The starting design is a 63-residue minibinder with four helices, set against a SWIM-type domain-containing protein from Agaricineae, or possibly one domain of it.

Target sequence: MPAEELLALASATIQTIDPSASFITDEVLASLSAILPEKLVIAALDLIDRRNVIHYVTPWGHTEYEVLGSTETGANIILGESPSSYSVLLDIQTSPVPYSCSCPAFLHSVLRLESHIMCKHILAALIARQMNMSIIRPTSVDELAALFIRQFPTKAETPRE

Starting binder: SKERIFKYYFDVGGEEFIKDLKNIKDKKIKKRLKKKVLELLKEEISDEQRKYFEKFKKEVLKN

Backbone model:
């Protein structure tokens, strides 16, 4: 099936989710799993349940998601060697897909190999948006600048400090 | 992938993004932002992207 048709089916399936529901139904899970790998769907739902989908908003309509990875918080030392935090943009007018994620799977599997139509972070953001299960954070000017800087990481000169 | 992210900020934020960022209070963040924009301007970007970042540099990062 062409990727555009799979995207349309996934979008339509997500739109069937009741925005007031606390969980997706078995029917929705089965429908998504027919379009996307079941492990991807389960991983996306886990991110939502862990409250790892953060929605940054500004008054003028800039909207950006941050999705924290599945690595355990606190298990590493406070600074962590490689904290899993990924920037997600939805509804952008780009090809081949109308979204972006800063994670390696998006670059390699979605953009380069075209073996997948989305990563788990994109799916988590799409479902959390539909169900109103993201953490909404009004964004200060300093935070907006930090989000922009993060979208274009520099070489490892200043990895996280 | 940089083109995807840049297109979003350009298409959605545009002038409002520039207006908001003029009020950055944290000088360390402003310096990092300036460095990032200068790096992007060294890359192969479209004329429209270059014009936007030049305006961004002029309006947001002049100090």
């Amino acid at each position: 099936m062409p990727a555009e048709e799979l995207l349309a089916l996934a979008s339509a399936t997500i739109q069937t989710i009741d925005p007031s529901a606390s969980f997706i139904t078995d029917e929705v899970l089965a429908s998504l799993s027919a379009i996307l790998p079941e492990k991807l769907v389960i991983a996306a739902l886990d991110l939502i349940d862990r409250r790892n989908v953060i929605h940054y908003v500004t008054p003028w309509g800039h909207t950006e998601y941050e999705v924290l990875g599945s690595t355990e918080t606190g298990a590493n030392i406070i600074l962590g060697e490689s904290p899993s935090s990924y920037s997600v943009l939805l509804d952008i007018q780009t090809s081949p897909v109308p979204y972006s994620c800063s994670c390696p799977a998006f670059l390699h599997s979605v953009l380069r190999l075209e073996s997948h139509i989305m990563c788990k972070h994109i799916l988590a953001a799409l479902i959390a948006r539909q169900m109103n299960m993201s953490i909404i954070r009004p964004t200060s000017v300093d935070e907006l600048a930090a989000l922009f800087i993060r979208q274009f990481p520099t070489k490892a000169e200043t990895p996280r400090e | 992938s940089k083109e995807r992210i840049f297109k979003y900020y350009f298409d959605v934020g545009g002038e409002e993004f520039i207006k908001d960022l003029k009020n950055i209070k944290d000088k360390k963040i402003k310096k990092r932002l300036k460095k990032k924009v200068l790096e992007l301007l060294k890359e192969e970007i479209s004329d429209e992207q270059r014009k936007y970042f030049e305006k961004f540099k002029k309006e947001v990062l002049k100090n």

Helix 1 of the binder lays Arg4, Tyr8 and Tyr9 against the target's strands and loops. Helix 2 covers target Trp60 and, together with helix 3, leans on a largely hydrophobic target helix running from Val141 toward Phe152. All structures and binding outcomes here are computed rather than measured, so they may be mistaken.

## Step 1: V12L

With V12L, the binder may well hold the target just as before, according to the prediction. Binder Val12, in the loop after helix 1, only grazes target Trp60, Gly61 and His62. The longer leucine rests against His62, to no evident benefit. The starting design remains the current lead.

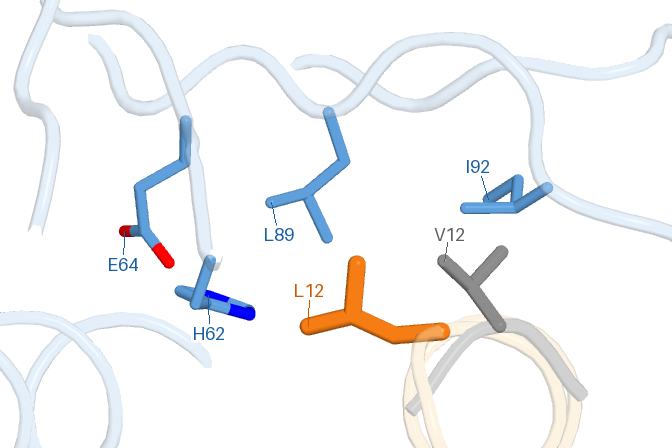
V12L near target His62, Glu64, Leu89 and Ile92, with the old binder laid onto the new pose, the old side chain gray, the new one orange and target residues blue. Dashes in these pictures mark polar contacts in a single prediction; the description keeps to bonds found in a majority of the models.

## Step 2: L40F

In the L40F variant, predicted recognition of the target is poorer. Binder Leu40, on helix 3, sits against target Phe152. A rigid aromatic ring may be too bulky there, but the variant cannot be placed reliably, so crowding is only an inference. Leu40 stays.

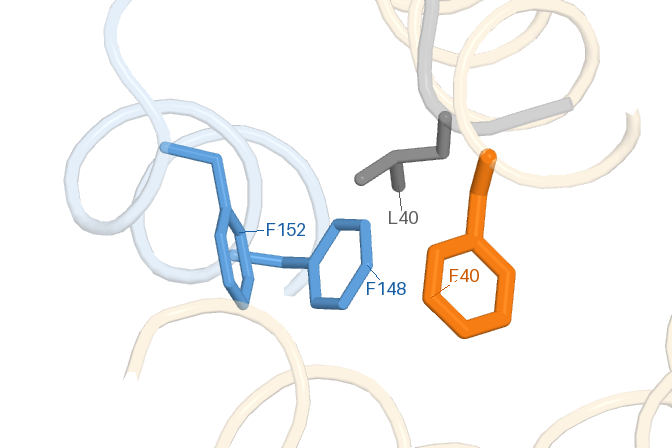
L40F beside target Phe148 and Phe152.

## Step 3: I5H and V37Y

The I5H and V37Y variant probably binds worse, as modelled. Binder Ile5, on helix 1, lies against target Gln151 and Phe152, while Val37, on helix 3, just brushes target Phe148. No dependable arrangement emerges for the variant. Histidine's polarity or tyrosine's bulk could be responsible, and neither is kept.

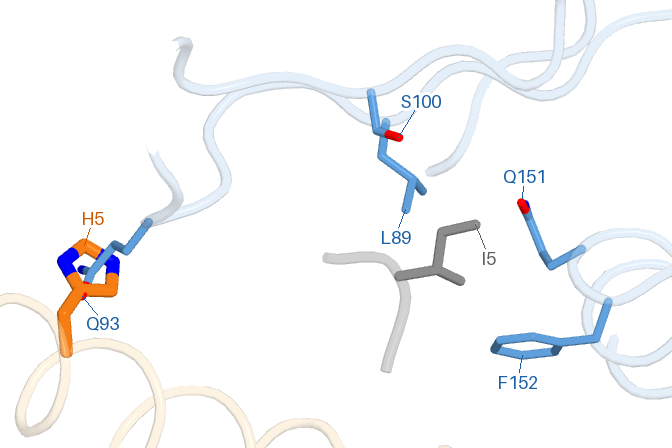
I5H, with the variant laid onto the earlier pose, near target Leu89, Gln151 and Phe152.

## Step 4: E16N

The E16N variant's predicted affinity seems higher than that of the current lead. At this helix 2 position, glutamate and asparagine both rest on target Trp60, and elsewhere binder Arg4 loses touch with target Leu111. The contacts do not explain the gain, though a short neutral amide may suit the indole ring better than a negative charge. E16N is carried forward.

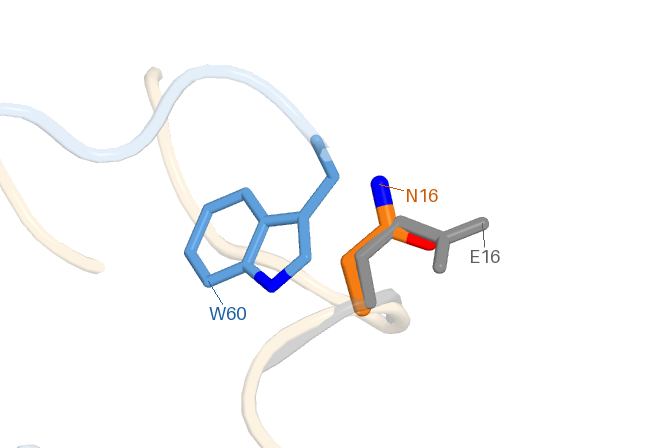
E16N next to target Trp60.

## Step 5: I24L and D26S

With I24L and D26S, the prediction is that the binder may well grip less tightly. Both lie in the loop before helix 3. Leu24 reaches target Asp142 and Ala145 as well as the Val141 that isoleucine touches. Ser26 removes a negative charge near target Asp142, but the backbone hydrogen bond from position 26 to that residue disappears too. Perhaps that bond matters more than the repulsion, though the mutations cannot be separated. Both are dropped.

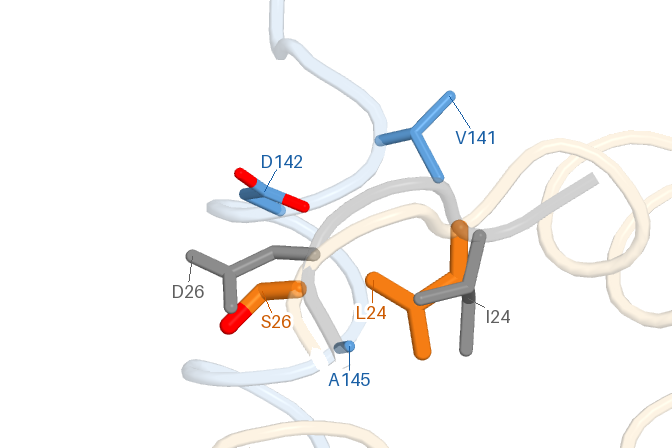
I24L and D26S with target Val141, Asp142 and Ala145.

## Step 6: K2P

In the K2P variant, modelled recognition is poorer. Binder Lys2, at the start of helix 1, leans on target Phe152, and with proline the binder's placement becomes uncertain. Proline restricts the backbone and lacks lysine's long, flexible chain, either of which might matter. Lys2 stays.

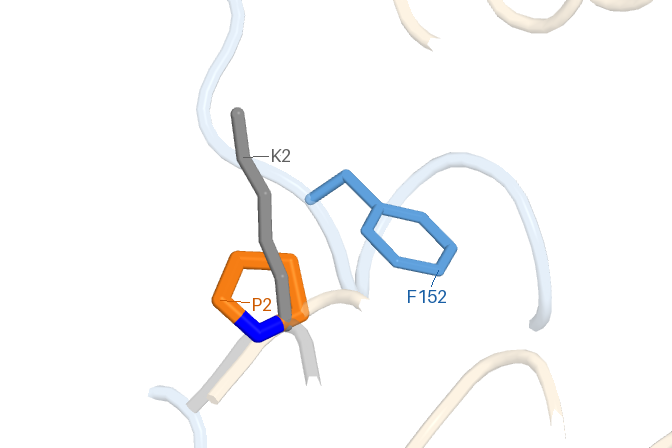
K2P beside target Phe152.

## Step 7: F6L, E39H, F53L and F56M

The variant with F6L, E39H, F53L and F56M probably binds better, by prediction. On helix 1, Leu6 touches target Phe148 as well as the Phe152 that Phe6 meets. On helix 3, His39 gives up a faint contact with target Thr154. On helix 4, Leu53 only skims target Phe148, where Phe53 sits snugly, and position 56 has no lasting contact before or after.

Binder Arg4 and Tyr9 also lose packing against target Thr94 and Gln151, respectively. Replacing three rings with more pliable side chains may help the binder settle around the target's phenylalanines, but no single mutation can take the credit. All four join the current lead.

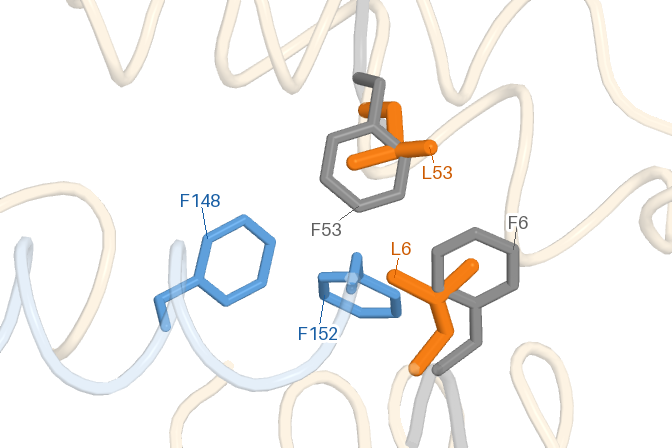
F6L and F53L with target Phe148 and Phe152.

## Step 8: K2P

Tried in this new background, K2P appears to give lower computed affinity than the current lead. This time Pro2 lies against target Phe152, as lysine does, and binder Arg4 regains packing with target Thr94. The contacts offer no explanation, but proline has now fared worse in two backgrounds. It is set aside.

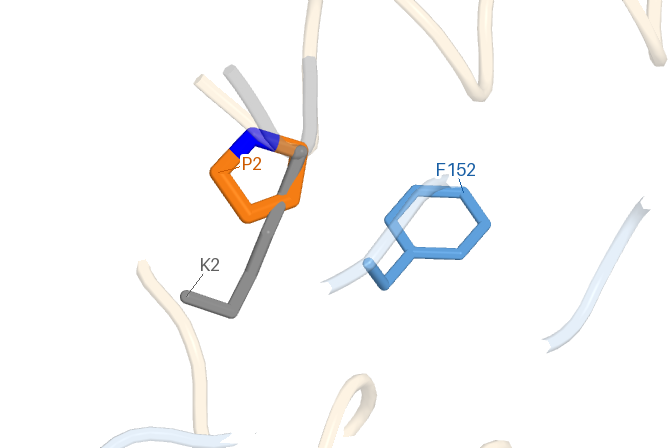
K2P and the neighboring target Phe152.

## Step 9: K34L

With K34L, the binder is expected to bind much as before. Neither residue at this helix 3 position engages the target steadily. Other contacts shuffle: binder Met56 meets target Phe148, for example, while binder Leu21 and Ile24 leave target Ala145. Added hydrophobicity away from the interface seems to buy nothing here, and Lys34 stays.

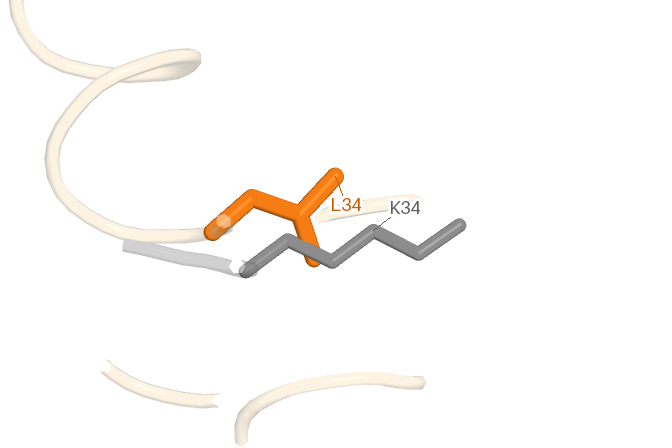
K34L, with no target residue close enough to draw.

## Step 10: R4I, D11H, R32V and L33S

In the variant carrying R4I, D11H, R32V and L33S, predicted recognition is far poorer. On helix 1, Arg4 hydrogen-bonds to target Thr94 and the backbone of Val97 and Tyr99, while Asp11 hardly reaches target Gln93. On helix 3, Arg32 and Leu33 cover target Ile149, and Leu33 also meets target Phe148.

The variant finds no convincing fit. Isoleucine cannot make arginine's side-chain hydrogen bonds, and serine offers little hydrophobic surface, so two separate patches may suffer at once. None of the four is kept.

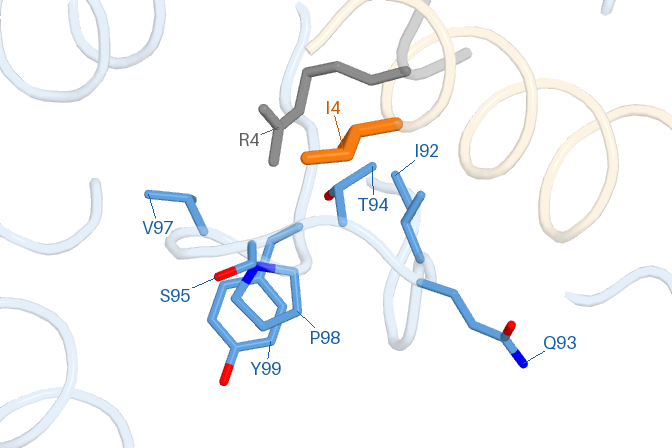
R4I, with the variant laid onto the earlier pose, among target residues including Thr94, Val97 and Tyr99.

## Step 11: L21M

The L21M variant probably binds about equally, as computed. Binder Leu21, on helix 2, touches target Ala145, and methionine extends to Leu144 as well. Either hydrophobic side chain appears adequate for this patch, and the current lead keeps leucine.

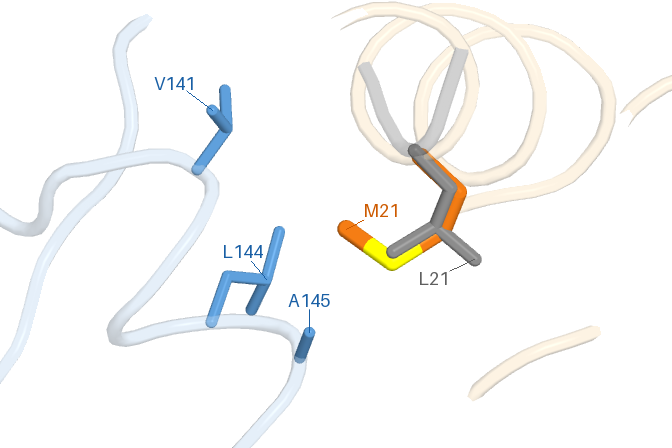
L21M near target Val141, Leu144 and Ala145.

## Step 12: L6F

Seemingly, the L6F variant's predicted affinity matches that of the current lead. Restoring the original phenylalanine on helix 1 keeps the contact with target Phe152 and loses the one with Phe148. This reversal isolates one part of step 7, and suggests that F6L is not essential to that gain. Leu6 stays.

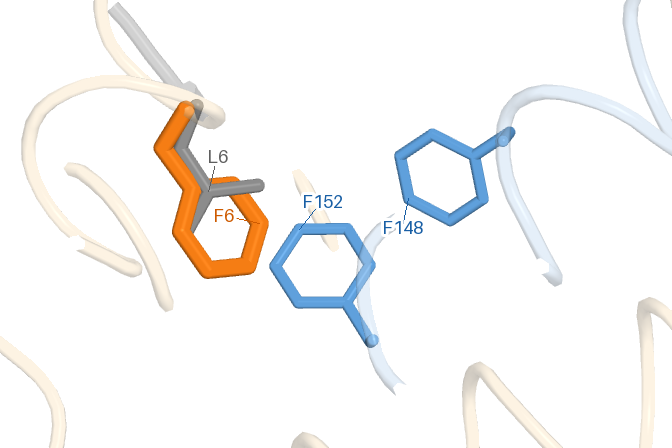
L6F with target Phe148 and Phe152.

## Step 13: Y8L

With Y8L, the modelled binder may well bind less avidly. Binder Tyr8, on helix 1, nestles against target His62, Leu89 and Ile92 and hydrogen-bonds to the backbone of Thr63. Leucine retains only Leu89 and Ile92. Despite some new packing elsewhere, binder Arg4 also loses its bonds to the backbone of target Val97 and Tyr99. Tyrosine's ring and hydroxyl seem to suit this partly polar site and may help position the helix. Tyr8 is retained.

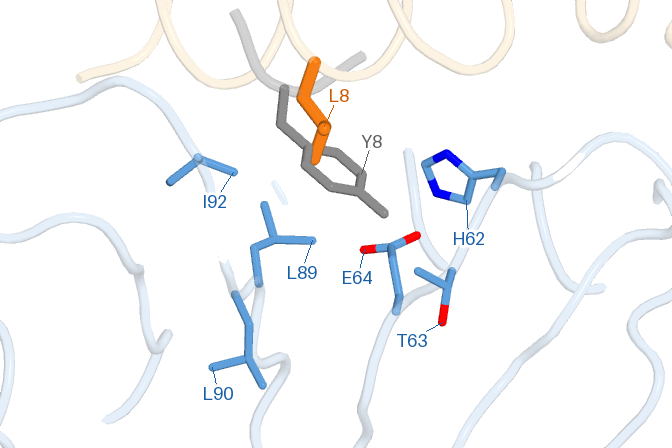
Y8L among target residues including His62, Thr63, Leu89 and Ile92.

## Step 14: N16W

In the N16W variant, recognition is predicted to be far poorer. Binder Asn16 rests on target Trp60, whereas the variant has no trustworthy placement. Two tryptophans can stack in principle, but this spot on helix 2 may lack the room. Asparagine, the smallest of the three residues seen here, stays.

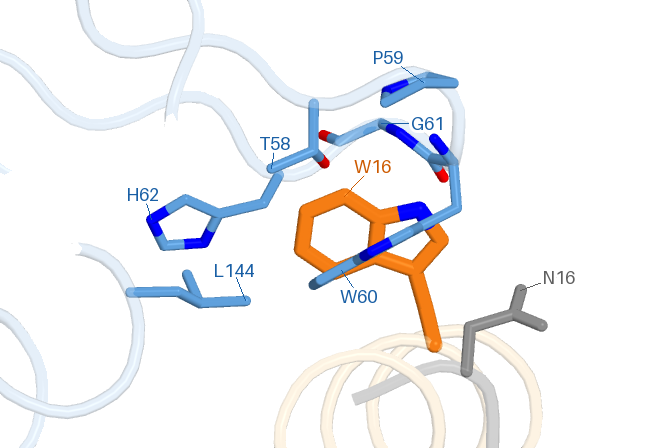
N16W, with the variant laid onto the earlier pose, near target Pro59, Trp60, His62 and Leu144.

## Step 15: D20E

The D20E variant probably binds better, the prediction says. Binder Asp20, on helix 2, lies against target Trp60 and Val141 and hydrogen-bonds to Trp60. Glutamate keeps the packing without the bond. Elsewhere, binder Arg4, Val12 and Met56 gain packing with target Thr94, His62 and Phe148, respectively, while some contacts with target Asp142 and Ala145 lapse. The extra methylene may let the binder seat itself differently. D20E enters the current lead.

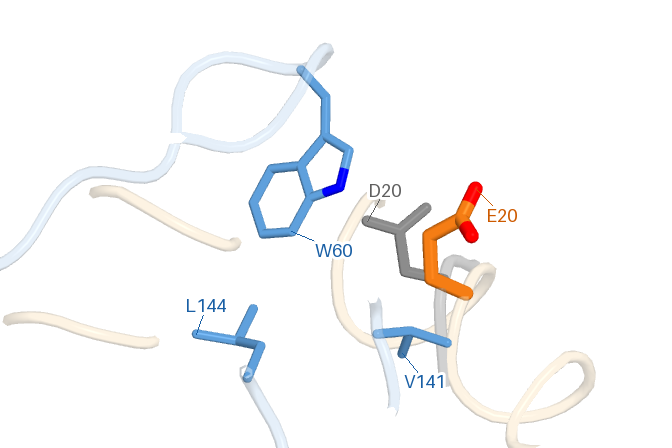
D20E beside target Trp60, Val141 and Leu144.

## Step 16: L6V and I24K

With L6V and I24K together, computed affinity seems far lower than that of the current lead. Binder Leu6 touches target Phe148 and Phe152, and binder Ile24 touches target Val141. The variant's contacts cannot be read with confidence. Valine may be too short or too poor a helix former, and lysine brings charge to a hydrophobic contact. Either could be at fault, and both are discarded.

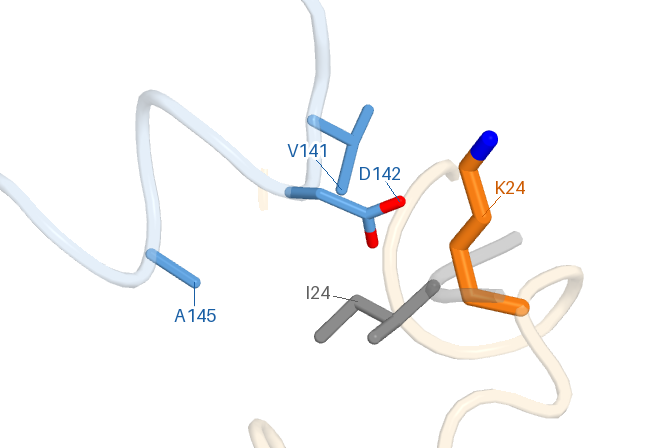
I24K near target Val141, Asp142 and Ala145.

## Step 17: I5H and L21D

With I5H and L21D, predicted binding may well be far weaker. Binder Ile5 sits against target Leu89, Gln151 and Phe152, while binder Leu21 now only grazes target Val141. No reliable complex emerges. Both mutations make a hydrophobic position polar, and aspartate might also unsettle the binder's own packing. I5H has featured in two setbacks, but never alone, so its share is unknown. Neither is adopted.

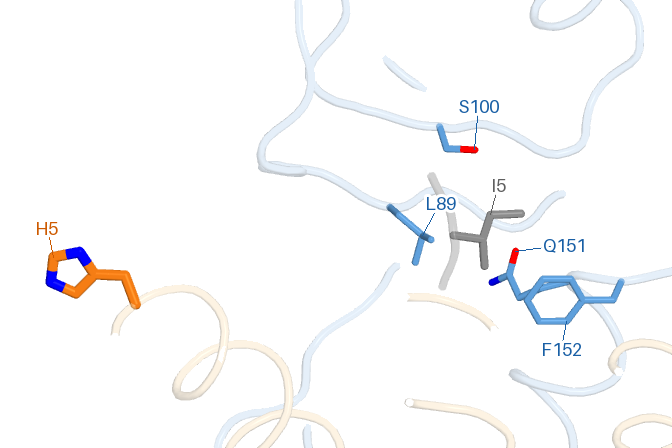
I5H, with the variant laid onto the earlier pose, beside target Leu89, Ser100, Gln151 and Phe152.

## Step 18: F10I and V12T

In the F10I and V12T variant, predicted recognition is better. Position 10, on helix 1, makes no sustained target contact with either residue. Thr12 keeps valine's packing against target His62 and adds a hydrogen bond to it, plausibly because it pairs a similar shape with a hydroxyl. Binder Phe17 gains target Val141 and Ala145, and binder Tyr9 regains target Gln151, though binder Arg4 loses some packing. The new bond is an appealing explanation, but F10I may contribute indirectly. Both are kept.

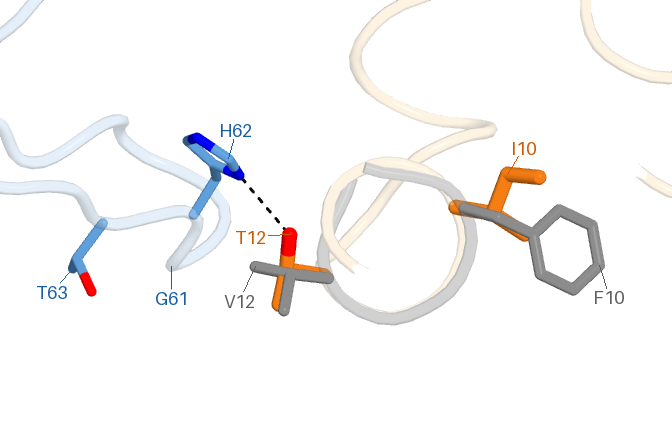
V12T and F10I with target Gly61, His62 and Thr63.

## What this target wants

The best design overall carries F6L, F10I, V12T, E16N, D20E, E39H, F53L and F56M. It is predicted to bind far better than the start, with a confidently modelled interface.

Final binder: SKERILKYYIDTGGENFIKELKNIKDKKIKKRLKKKVLHLLKEEISDEQRKYLEKMKKEVLKN

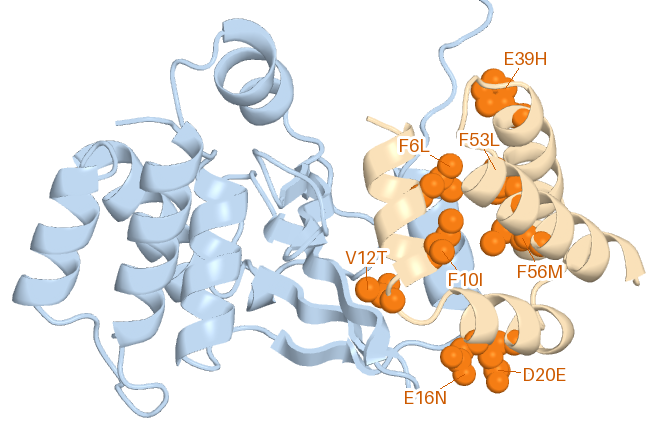
The final complex, with the target pale blue, the binder pale orange and the side chains that differ from the start as orange spheres.

The predictions favor hydrophobic cover for target Phe148, Ile149 and Phe152, supplied by binder Ile5, Leu6, Leu33, Leu40 and Met56, with help from the long chains of Lys2, Arg32 and Lys36. Binder Phe17 and Ile24 extend that cover to target Val141, while the backbone at binder positions 25 and 26 bonds to target Asp142. There is some latitude: phenylalanine serves about as well at position 6, as does methionine at 21.

Along the target's strands and loops, the favored side chains can form hydrogen bonds. Binder Arg4 reaches target Thr94 and nearby backbone, Tyr8 the backbone of target Thr63, Tyr9 target Glu64, and Thr12 target His62. Around target Trp60, the preference is for a small neutral asparagine at binder position 16 and glutamate over aspartate at 20.

The predictions argue against proline at binder position 2, leucine at 8, tryptophan at 16 and phenylalanine at 40. Less certainly, because the mutations come in groups, they discourage replacing Arg4 or putting polar or charged residues at 5, 21, 24 and 33. An extra contact alone does not promise stronger predicted binding, so each mutation is best judged by how the whole interface responds.